A surface on which aromatic and aliphatic side chains alternate with charged ones poses a chemical problem: a binder must cover the nonpolar groups without stranding the polar ones. The site considered here, spread over helices and loops of a BLUF domain-containing protein from Vibrio, was of this kind. All structures and binding effects below were computed, not measured.

Target sequence: MKFILYRSHATLGSIDINTLLKAAIEKNAKLNITGFLISHSGGFIQYIEGENHVIDELYKVIASDTRHSNVTTLLESELTQRMYQEWEMGHVFIEDDSIIDMLQHSDGLQWFDYLKQRTLFLYPHDFIKQHSQA

Starting antibody Fv: VH: QVQLKESGPGLVAPSQSLSITCTVSGFSLTRNVIHWVRQPPGKGLEWLGIIAPSGRKEYDSALMSRLSISKDNSKSQVFLKMNSLQSTDTAMYYCASSSPELGPAMDYWGQGTLVTVSA VL: DVLMTQTPLSLPVSLGDQASISCRSSQIVTLNGRENFLEWYLQKPGQSPKLLIYKASNRFSGVPDRFSGSGSGTDFTLKISGVEAEDLGVYYCFQSLHTPYTFGGGTQLEIK

Predicted starting complex, target first:
Amino acid sequence: MKFILYRSHATLGSIDINTLLKAAIEKNAKLNITGFLISHSGGFIQYIEGENHVIDELYKVIASDTRHSNVTTLLESELTQRMYQEWEMGHVFIEDDSIIDMLQHSDGLQWFDYLKQRTLFLYPHDFIKQHSQA
Amino acid sequence: QVQLKESGPGLVAPSQSLSITCTVSGFSLTRNVIHWVRQPPGKGLEWLGIIAPSGRKEYDSALMSRLSISKDNSKSQVFLKMNSLQSTDTAMYYCASSSPELGPAMDYWGQGTLVTVSA
Amino acid sequence: DVLMTQTPLSLPVSLGDQASISCRSSQIVTLNGRENFLEWYLQKPGQSPKLLIYKASNRFSGVPDRFSGSGSGTDFTLKISGVEAEDLGVYYCFQSLHTPYTFGGGTQLEIK
């Protein structure tokens, strides 16, 4: 198994995060992918884990998608077991841009260490479903 | 009402395995983190590990080769397994919950279950 | 691992006194200079621990106003103004930023 942690900049105006999450959950369930999405004022940070060939093919598609810009790999590594096995797509919103600014000067391991702490105590996706119907 | 209850074997022989079940109610294991904590008789608290809603697990570094934490969300149960028991593993064992609103703070605790490791 | 050092180990008081307990961590337990990952617990004799303070300074629901927490970085303090008999027991600080999470060694609050 492997994971890829990557960042992107949104190329569209405002994106409906609930629609994005629903699509990601359906896709990840079909591909046996688990992970999380971080949204912030400047774009997205995403972690995906699964079978090597599935992750590699998906990342090629993500990197070629014109809806994203500046897709940058932050960290990529082998896994012996899943880290987020119960999340097809977890979601975190980071309100404090100073944390994002600080992490811009950090390597992928520092990003990964920070994000592991942030995702440990977060809501699972099924609560986003309940709130998105408003 | 939030409740946690540990159920364990009581007395266990050295070199064998310990299995403890934490049964929870009043919250979902898809929302709350469960910690395992132990306390040897007359001593302080020792954090053993956690299992998160995401499926993430973290363990005490000295014990991680002998510890396993798992859960069954549908049964509202969390399981602690410890292998290769020694007399120094004699302790009161607790499970405790953390809700997303409080972060890692352990707001509710079980009553504990005493495990004695003796020949 | 983060070492948590509590002082004093034993704190004899008279009822109505102020009590002060110190907790020091071997590493910073404040994230981004803003969030303190430091909790305080009270364990009364024969009981499970109970949460008193989270994020260094926030009282948990039902905790009396006489309990206050302060500090950041590596230095934290729990104060009890006007100690009551129900406050007796062992107080533990707990850091929850760096896995493995770690407790302090405990401070026993007892009557003179």
């Amino acid at each position: 198994m492997k994971f890829i942690l990557y960042r992107s900049h949104a190329t569209l105006g405002s994106i409906d995060i609930n629609t994005l999450l629903k699509a990601a959950i359906e896709k990840n369930a079909k591909l046996n992918i688990t992970g999380f999405l971080i949204s912030h004022s400047g774009g997205f940070i995403q972690y995906i884990e699964g079978e090597n060939h599935v992750i590699d093919e998906l990342y090629k598609v993500i990197a070629s998608d014109t809806r994203h810009s500046n897709v940058t790999t932050l960290l990529e590594s082998e896994l012996t077991q899943r880290m987020y096995q119960e999340w097809e797509m977890g979601h975190v919103f980071i309100e404090d841009d100073s944390i994002i600014d600080m992490l811009q000067h950090s390597d992928g391991l520092q990003w990964f260490d920070y994000l592991k702490q942030r995702t440990l105590f977060l809501y699972p996706h099924d609560f986003i479903k309940q709130h998105s119907q408003a | 009402q939030v409740q946690l209850k540990e159920s364990g074997p009581g007395l266990v022989a050295p070199s064998q395995s310990l299995s403890i079940t934490c049964t929870v109610s009043g919250f979902s294991l898809t929302r709350n983190v469960i910690h395992w904590v132990r306390q040897p008789p007359g001593k302080g608290l020792e954090w053993l590990g956690i299992i998160a809603p995401s499926g993430r697990k973290e363990y005490d570094s000295a014990l991680m080769s002998r510890l396993s934490i798992s859960k069954d969300n549908s049964k509202s149960q969390v399981f602690l397994k410890m292998n290769s028991l020694q007399s120094t593993d004699t302790a009161m064992y607790y499970c405790a919950s953390s809700s997303p609103e409080l972060g890692p703070a352990m707001d509710y605790w079980g009553q504990g279950t005493l495990v004695t490791v003796s020949a | 691992d983060v070492l948590m050092t509590q002082t004093p180990l034993s704190l004899p008081v008279s009822l109505g006194d102020q009590a002060s307990i110190s907790c020091r961590s071997s590493q910073i337990v404040t994230l981004n200079g803003r969030e303190n990952f430091l909790e305080w617990y009270l364990q009364k004799p024969g009981q499970s621990p109970k949460l008193l303070i989270y994020k260094a300074s926030n009282r948990f629901s039902g905790v009396p106003d006489r309990f206050s927490g302060s500090g950041s970085g590596t230095d934290f303090t729990l104060k009890i103004s006007g100690v009551e008999a129900e406050d007796l027991g062992v107080y533990y600080c707990f850091q929850s930023l760096h896995t493995p999470y770690t407790f302090g060694g405990g401070t026993q609050l007892e009557i003179k």

Residues were numbered sequentially along each chain, not by an antibody convention. At each step, a script edited the best design so far, the incumbent, and the variant was compared with it.

## Step 1

Heavy-chain P100L and light-chain E35T together had a negative predicted effect. In the incumbent, P100 of CDR-H3 lay against target Y123, and E35 of CDR-L1 formed a salt bridge with target R118. Threonine could not supply that charge, but the variant's placement was too uncertain to establish a cause.

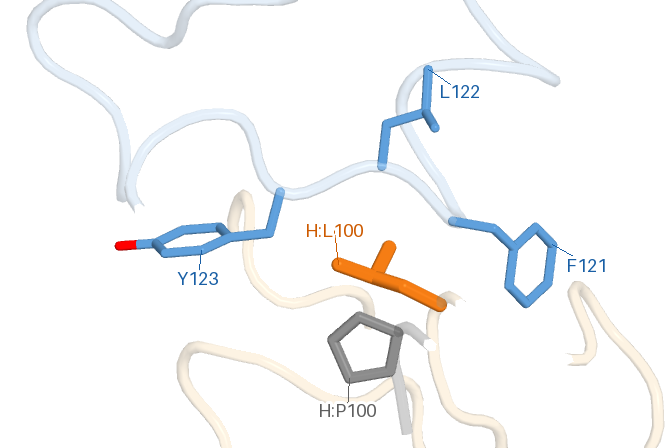
Heavy-chain P100L near target F121, L122 and Y123, with the old side chain gray, the new one orange and target residues blue. The close-ups each come from a single predicted structure, whose polar contacts are dashed; only those that persist from model to model count as bonds in the text.

## Step 2

Heavy-chain G103Y with light-chain S96D/L97Y was predicted to be strongly deleterious. G103 of CDR-H3 had grazed target F121, while in CDR-L3, S96 made a backbone hydrogen bond to target Q117 and L97 rested against it. No reliable complex emerged; the added rings may have crowded these approaches.

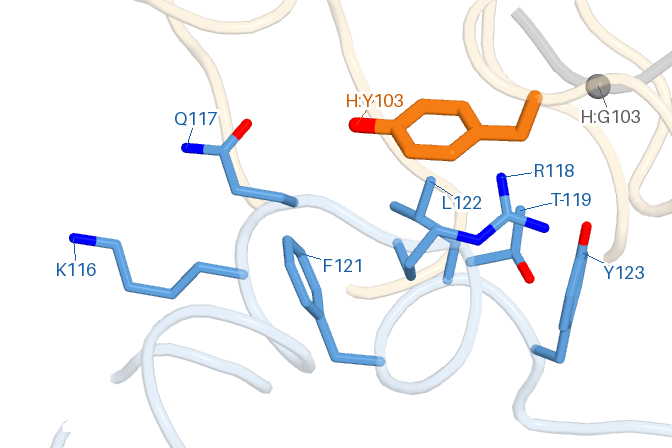
Heavy-chain G103Y beside target Q117, F121 and Y123.

## Step 3

Heavy-chain E101L and light-chain N32E/S96T were predicted to be roughly neutral, leaving the incumbent in place. Neither residue at heavy-chain 101 engaged the target consistently. In CDR-L1, N32 had leaned on target I99, whereas E32 only brushed S98, I99 and M102. T96 lost the backbone bond to target Q117, which therefore seemed dispensable here.

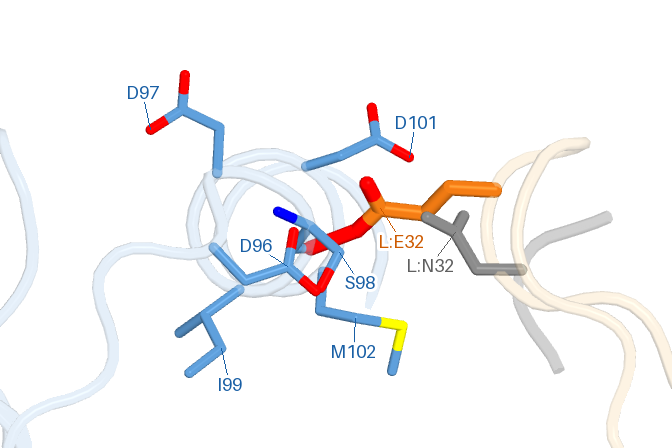
Light-chain N32E near target S98, I99 and M102.

## Step 4

The predicted effect of light-chain L31D/H98K was positive, and this variant became the incumbent. In CDR-L1, L31 had pressed against target Y114; D31 only skimmed Y114 and R118, though aspartate could complement that arginine. In CDR-L3, K98 lightly reached target Q117, where H98 had made no lasting contact.

Elsewhere, heavy-chain R56 gained a hydrogen bond to target Y84, heavy-chain E58 met target L120, and light-chain T99 replaced S96 as a backbone partner of target Q117. The bridge from light-chain E35 to target R118 disappeared. Any benefit may have come from this rearrangement, and neither edit could be credited alone.

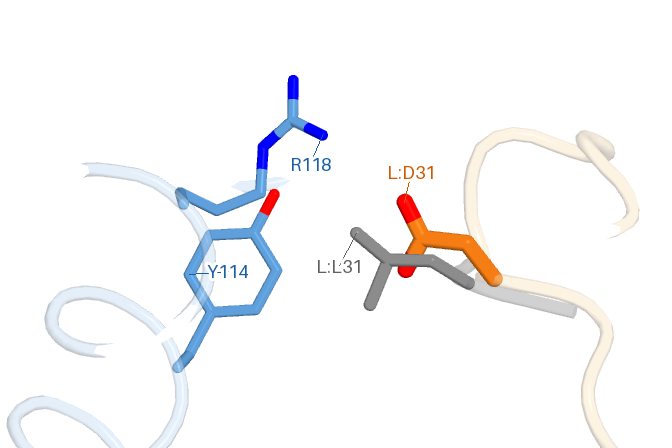
Light-chain L31D beside target Y114 and R118.

## Step 5

Heavy-chain A52L/S98W with light-chain Y101T was computed to be highly unfavorable. A52 of CDR-H2 had just reached target L120, while S98 of CDR-H3 and Y101 of CDR-L3 both lay against target F121. The binding mode became uncertain, perhaps because two small residues grew while an aromatic partner was removed.

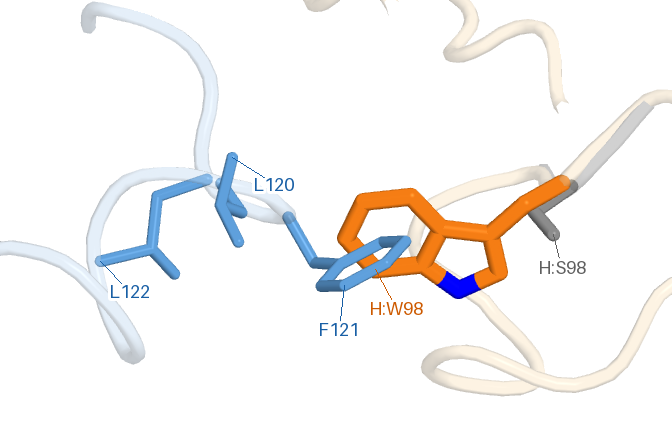
Heavy-chain S98W, laid onto the earlier pose, near target L120, F121 and L122.

## Step 6

For heavy-chain S54R with light-chain L97S, the predicted effect was strongly negative. S54 of CDR-H2 had nestled against target Y84 and W87, bonding backbone to backbone with Q85 and E86; L97 had only glanced off target Q117. The variant could not be placed reliably, and so close an approach plausibly left no room for arginine.

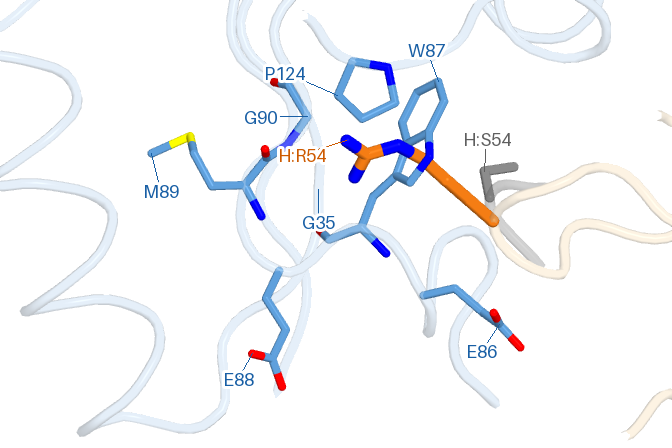
Heavy-chain S54R, laid onto the earlier pose, near target E86, W87 and P124.

## Step 7

Heavy-chain A52M/R56Q was predicted to be severely deleterious. R56 of CDR-H2 had stretched along target M83, Y84, K116 and L120, hydrogen-bonding to Y84 and to the backbones of M83 and K116. Glutamine lacked its reach and charge, and methionine may have crowded target L120. Without a dependable structure, both explanations remained tentative.

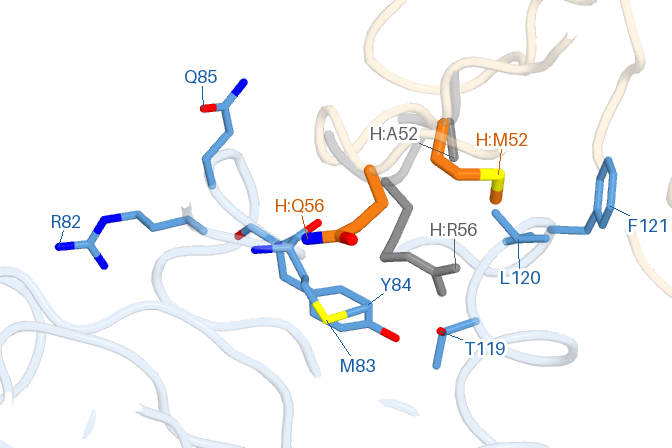
Heavy-chain R56Q and A52M, laid onto the earlier pose, near target M83, Y84 and L120.

## Step 8

Heavy-chain G55Y/R56K with light-chain L97T was computed to be very unfavorable. G55 had lightly touched target M83, Q85 and E86, and L97 target Q117; the new contacts were unresolved. Lysine kept the charge of R56 but lacked its branched hydrogen-bonding group. That difference may have mattered, as may the tyrosine's bulk.

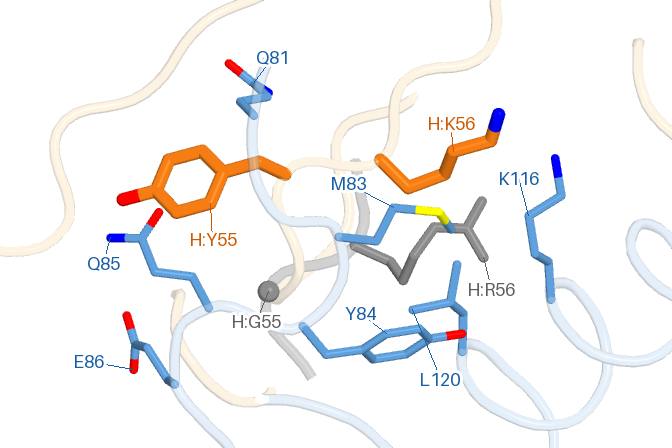
Heavy-chain R56K and G55Y near target M83, Y84, E86 and K116.

## Step 9

Heavy-chain R31G/S54E/R56D had a large negative predicted effect. R31 of CDR-H1 had lain along target Y123 and hydrogen-bonded to it, which a glycine could not reproduce. The other edits put acids into the loop facing target E86, inviting repulsion, although no trustworthy arrangement was obtained.

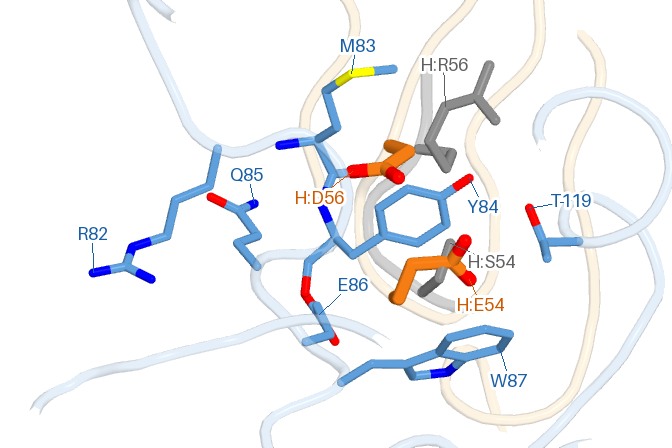
Heavy-chain R56D and S54E, laid onto the earlier pose, near target M83, Y84, E86 and W87.

## Step 10

Heavy-chain S54V/R56W with light-chain T99L was predicted to be strongly deleterious. T99 of CDR-L3 had hydrogen-bonded to target Q117 through backbone and side chain. All three edits made polar contact residues more hydrophobic, and the complex became ill-defined, suggesting that nonpolar bulk could not replace their fit and hydrogen bonding.

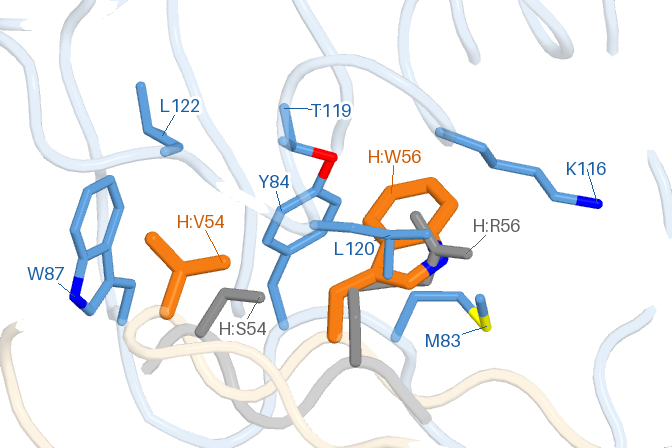
Heavy-chain R56W and S54V near target Y84, W87, K116 and L120.

## Step 11

Heavy-chain S98G with light-chain K98Y was computed to be unfavorable. Glycine gave up the serine's contact with target F121, while tyrosine, like lysine, merely grazed target Q117. Heavy-chain framework K71 also lost its salt bridge to target E86. The variant thus appeared to shed contacts without compensation.

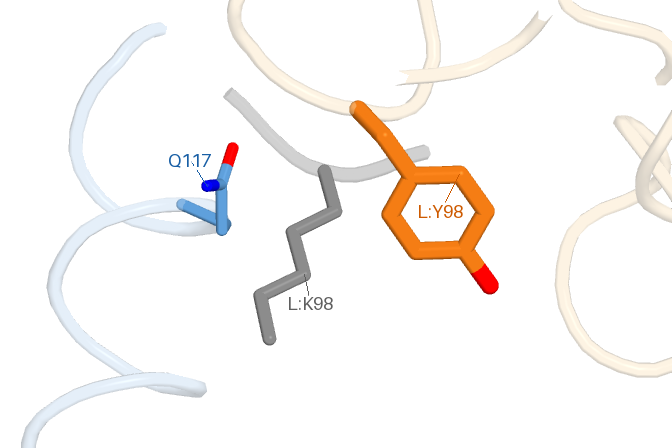
Light-chain K98Y beside target Q117.

## Step 12

The predicted effect of heavy-chain S54T with light-chain Y101D was sharply negative, and the variant had no well-defined placement. Threonine's branch may have crowded target Y84 and W87, while aspartate put a charge where tyrosine had met target F121. Either could have been responsible.

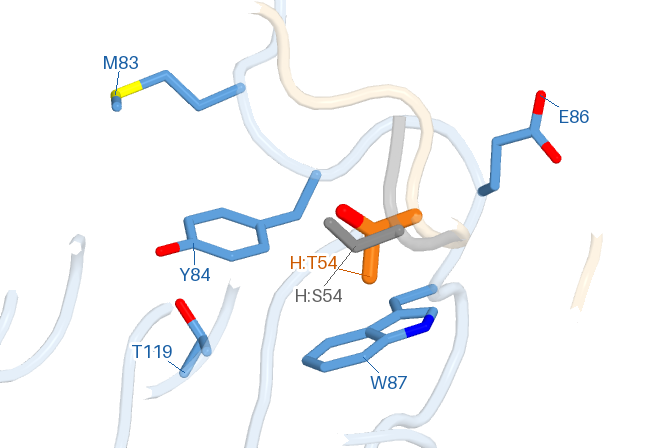
Heavy-chain S54T, laid onto the earlier pose, near target Y84, E86 and W87.

## Step 13

Heavy-chain N32I/P100E with light-chain N32L was predicted to be beneficial and replaced the incumbent. Light-chain L32 settled against target M102, which asparagine had only brushed, a plausible hydrophobic match. In CDR-H1, I32 lightly reached target Y123, where asparagine had lacked a stable contact. E100 still lay against Y123, so proline was not required there. The individual contributions were not separated.

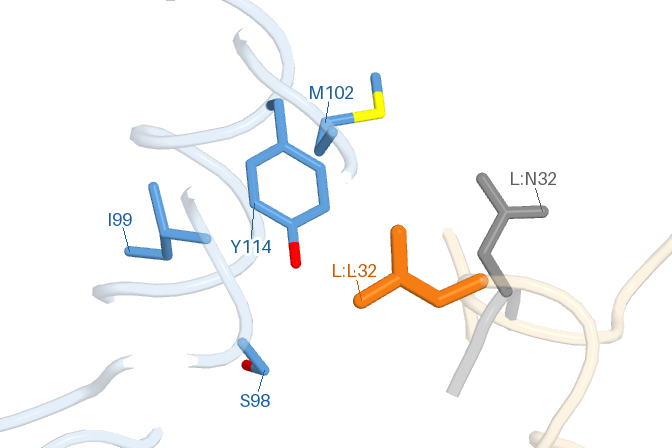
Light-chain N32L near target I99, M102 and Y114.

## Step 14

Heavy-chain G55Q with light-chain D31L was computed to be favorable and was carried forward. Q55 rested against target E86, which glycine had only skimmed. The restored L31 covered target Q110, D113 and Y114, whereas aspartate had just touched Y114, suggesting that aspartate was not itself the advantage in step 4.

The binder also shifted. Heavy-chain T30, V33 and P53 gained contacts with target Y123, L120 and F121, respectively. Heavy-chain A52 left target L120, and S54 lost target Y84 and its backbone bond to Q85. The predicted gain may have reflected this whole repositioning.

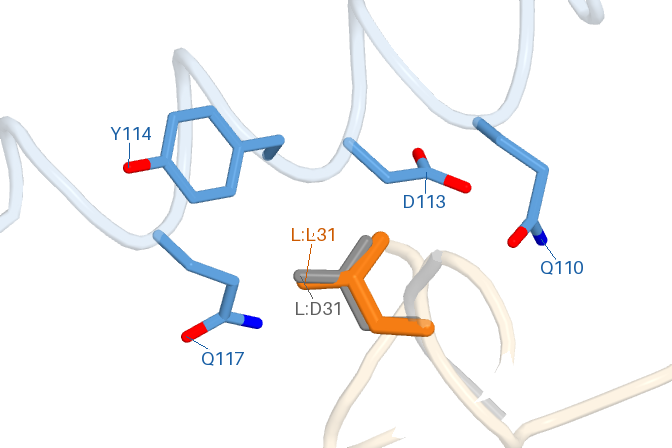
Light-chain D31L, with the old binder laid onto the new pose, near target Q110, D113 and Y114.

## Step 15

Heavy-chain T30S with light-chain L31F had a negative predicted effect. S30 of CDR-H1 retained target Y123, which heavy-chain R31 now also contacted. F31 kept target D113 and Y114 but lost Q110. Light-chain L32 lost its backbone bond to target Q110, and heavy-chain S54 left target P124. The ring may have displaced CDR-L1, although a contribution from T30S was not excluded.

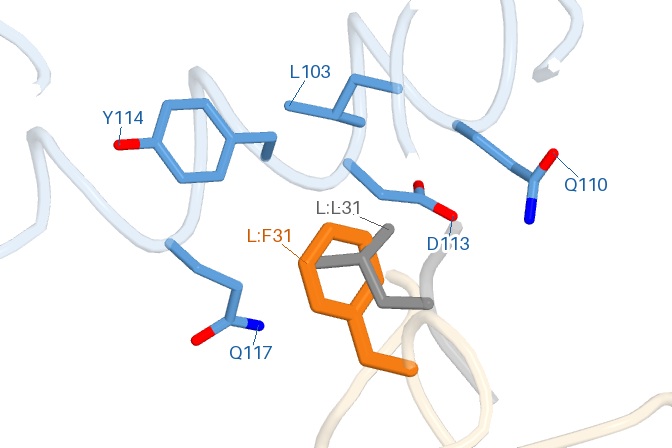
Light-chain L31F near target Q110, D113 and Y114.

## Final design

The step 14 variant was the best overall, with a confidently modelled interface and far better predicted binding than the start. It carried heavy-chain N32I/G55Q/P100E and light-chain N32L/H98K.

Final sequence: VH: QVQLKESGPGLVAPSQSLSITCTVSGFSLTRIVIHWVRQPPGKGLEWLGIIAPSQRKEYDSALMSRLSISKDNSKSQVFLKMNSLQSTDTAMYYCASSSEELGPAMDYWGQGTLVTVSA VL: DVLMTQTPLSLPVSLGDQASISCRSSQIVTLLGRENFLEWYLQKPGQSPKLLIYKASNRFSGVPDRFSGSGSGTDFTLKISGVEAEDLGVYYCFQSLKTPYTFGGGTQLEIK

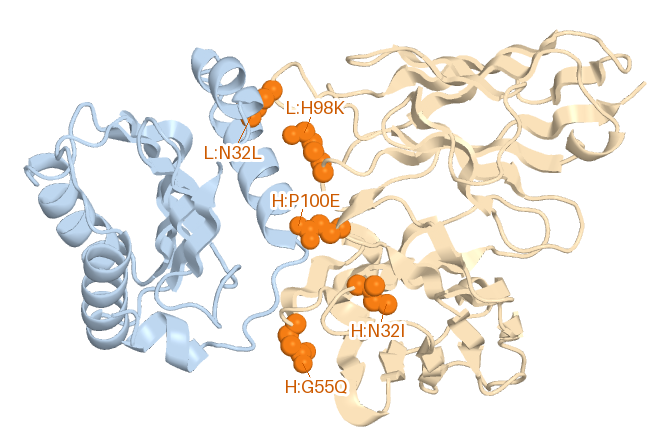
The final complex, with the target pale blue, the binder pale orange and side chains differing from the start as orange spheres.

## What the predictions favored

The predictions favored covering two largely nonpolar target patches. Light-chain leucines at 31 and 32 together spanned target M102, H105, Q110, W111 and Y114. Compact heavy-chain residues T30, V33, P53 and S98, with E100, covered target L120, F121 and Y123.

Polar partners completed the modelled interface. Heavy-chain R56 lay along target M83 and K116, hydrogen-bonding to T119 and the K116 backbone despite the nearby like charge, while heavy-chain E58 formed a salt bridge with K116. Basic light-chain R34 and K98 paired with target D101 and D113, and the CDR-L3 backbone bonded to target Q117.

The predictions also favored keeping heavy-chain A52 and S54 small and retaining heavy-chain R56 and light-chain L97 and Y101. Every variant altering these was strongly unfavorable, though always with accompanying edits and before the binder shifted. On similarly indirect evidence, they favored avoiding aromatic bulk at heavy-chain 55, 98 and 103 and at light-chain 31.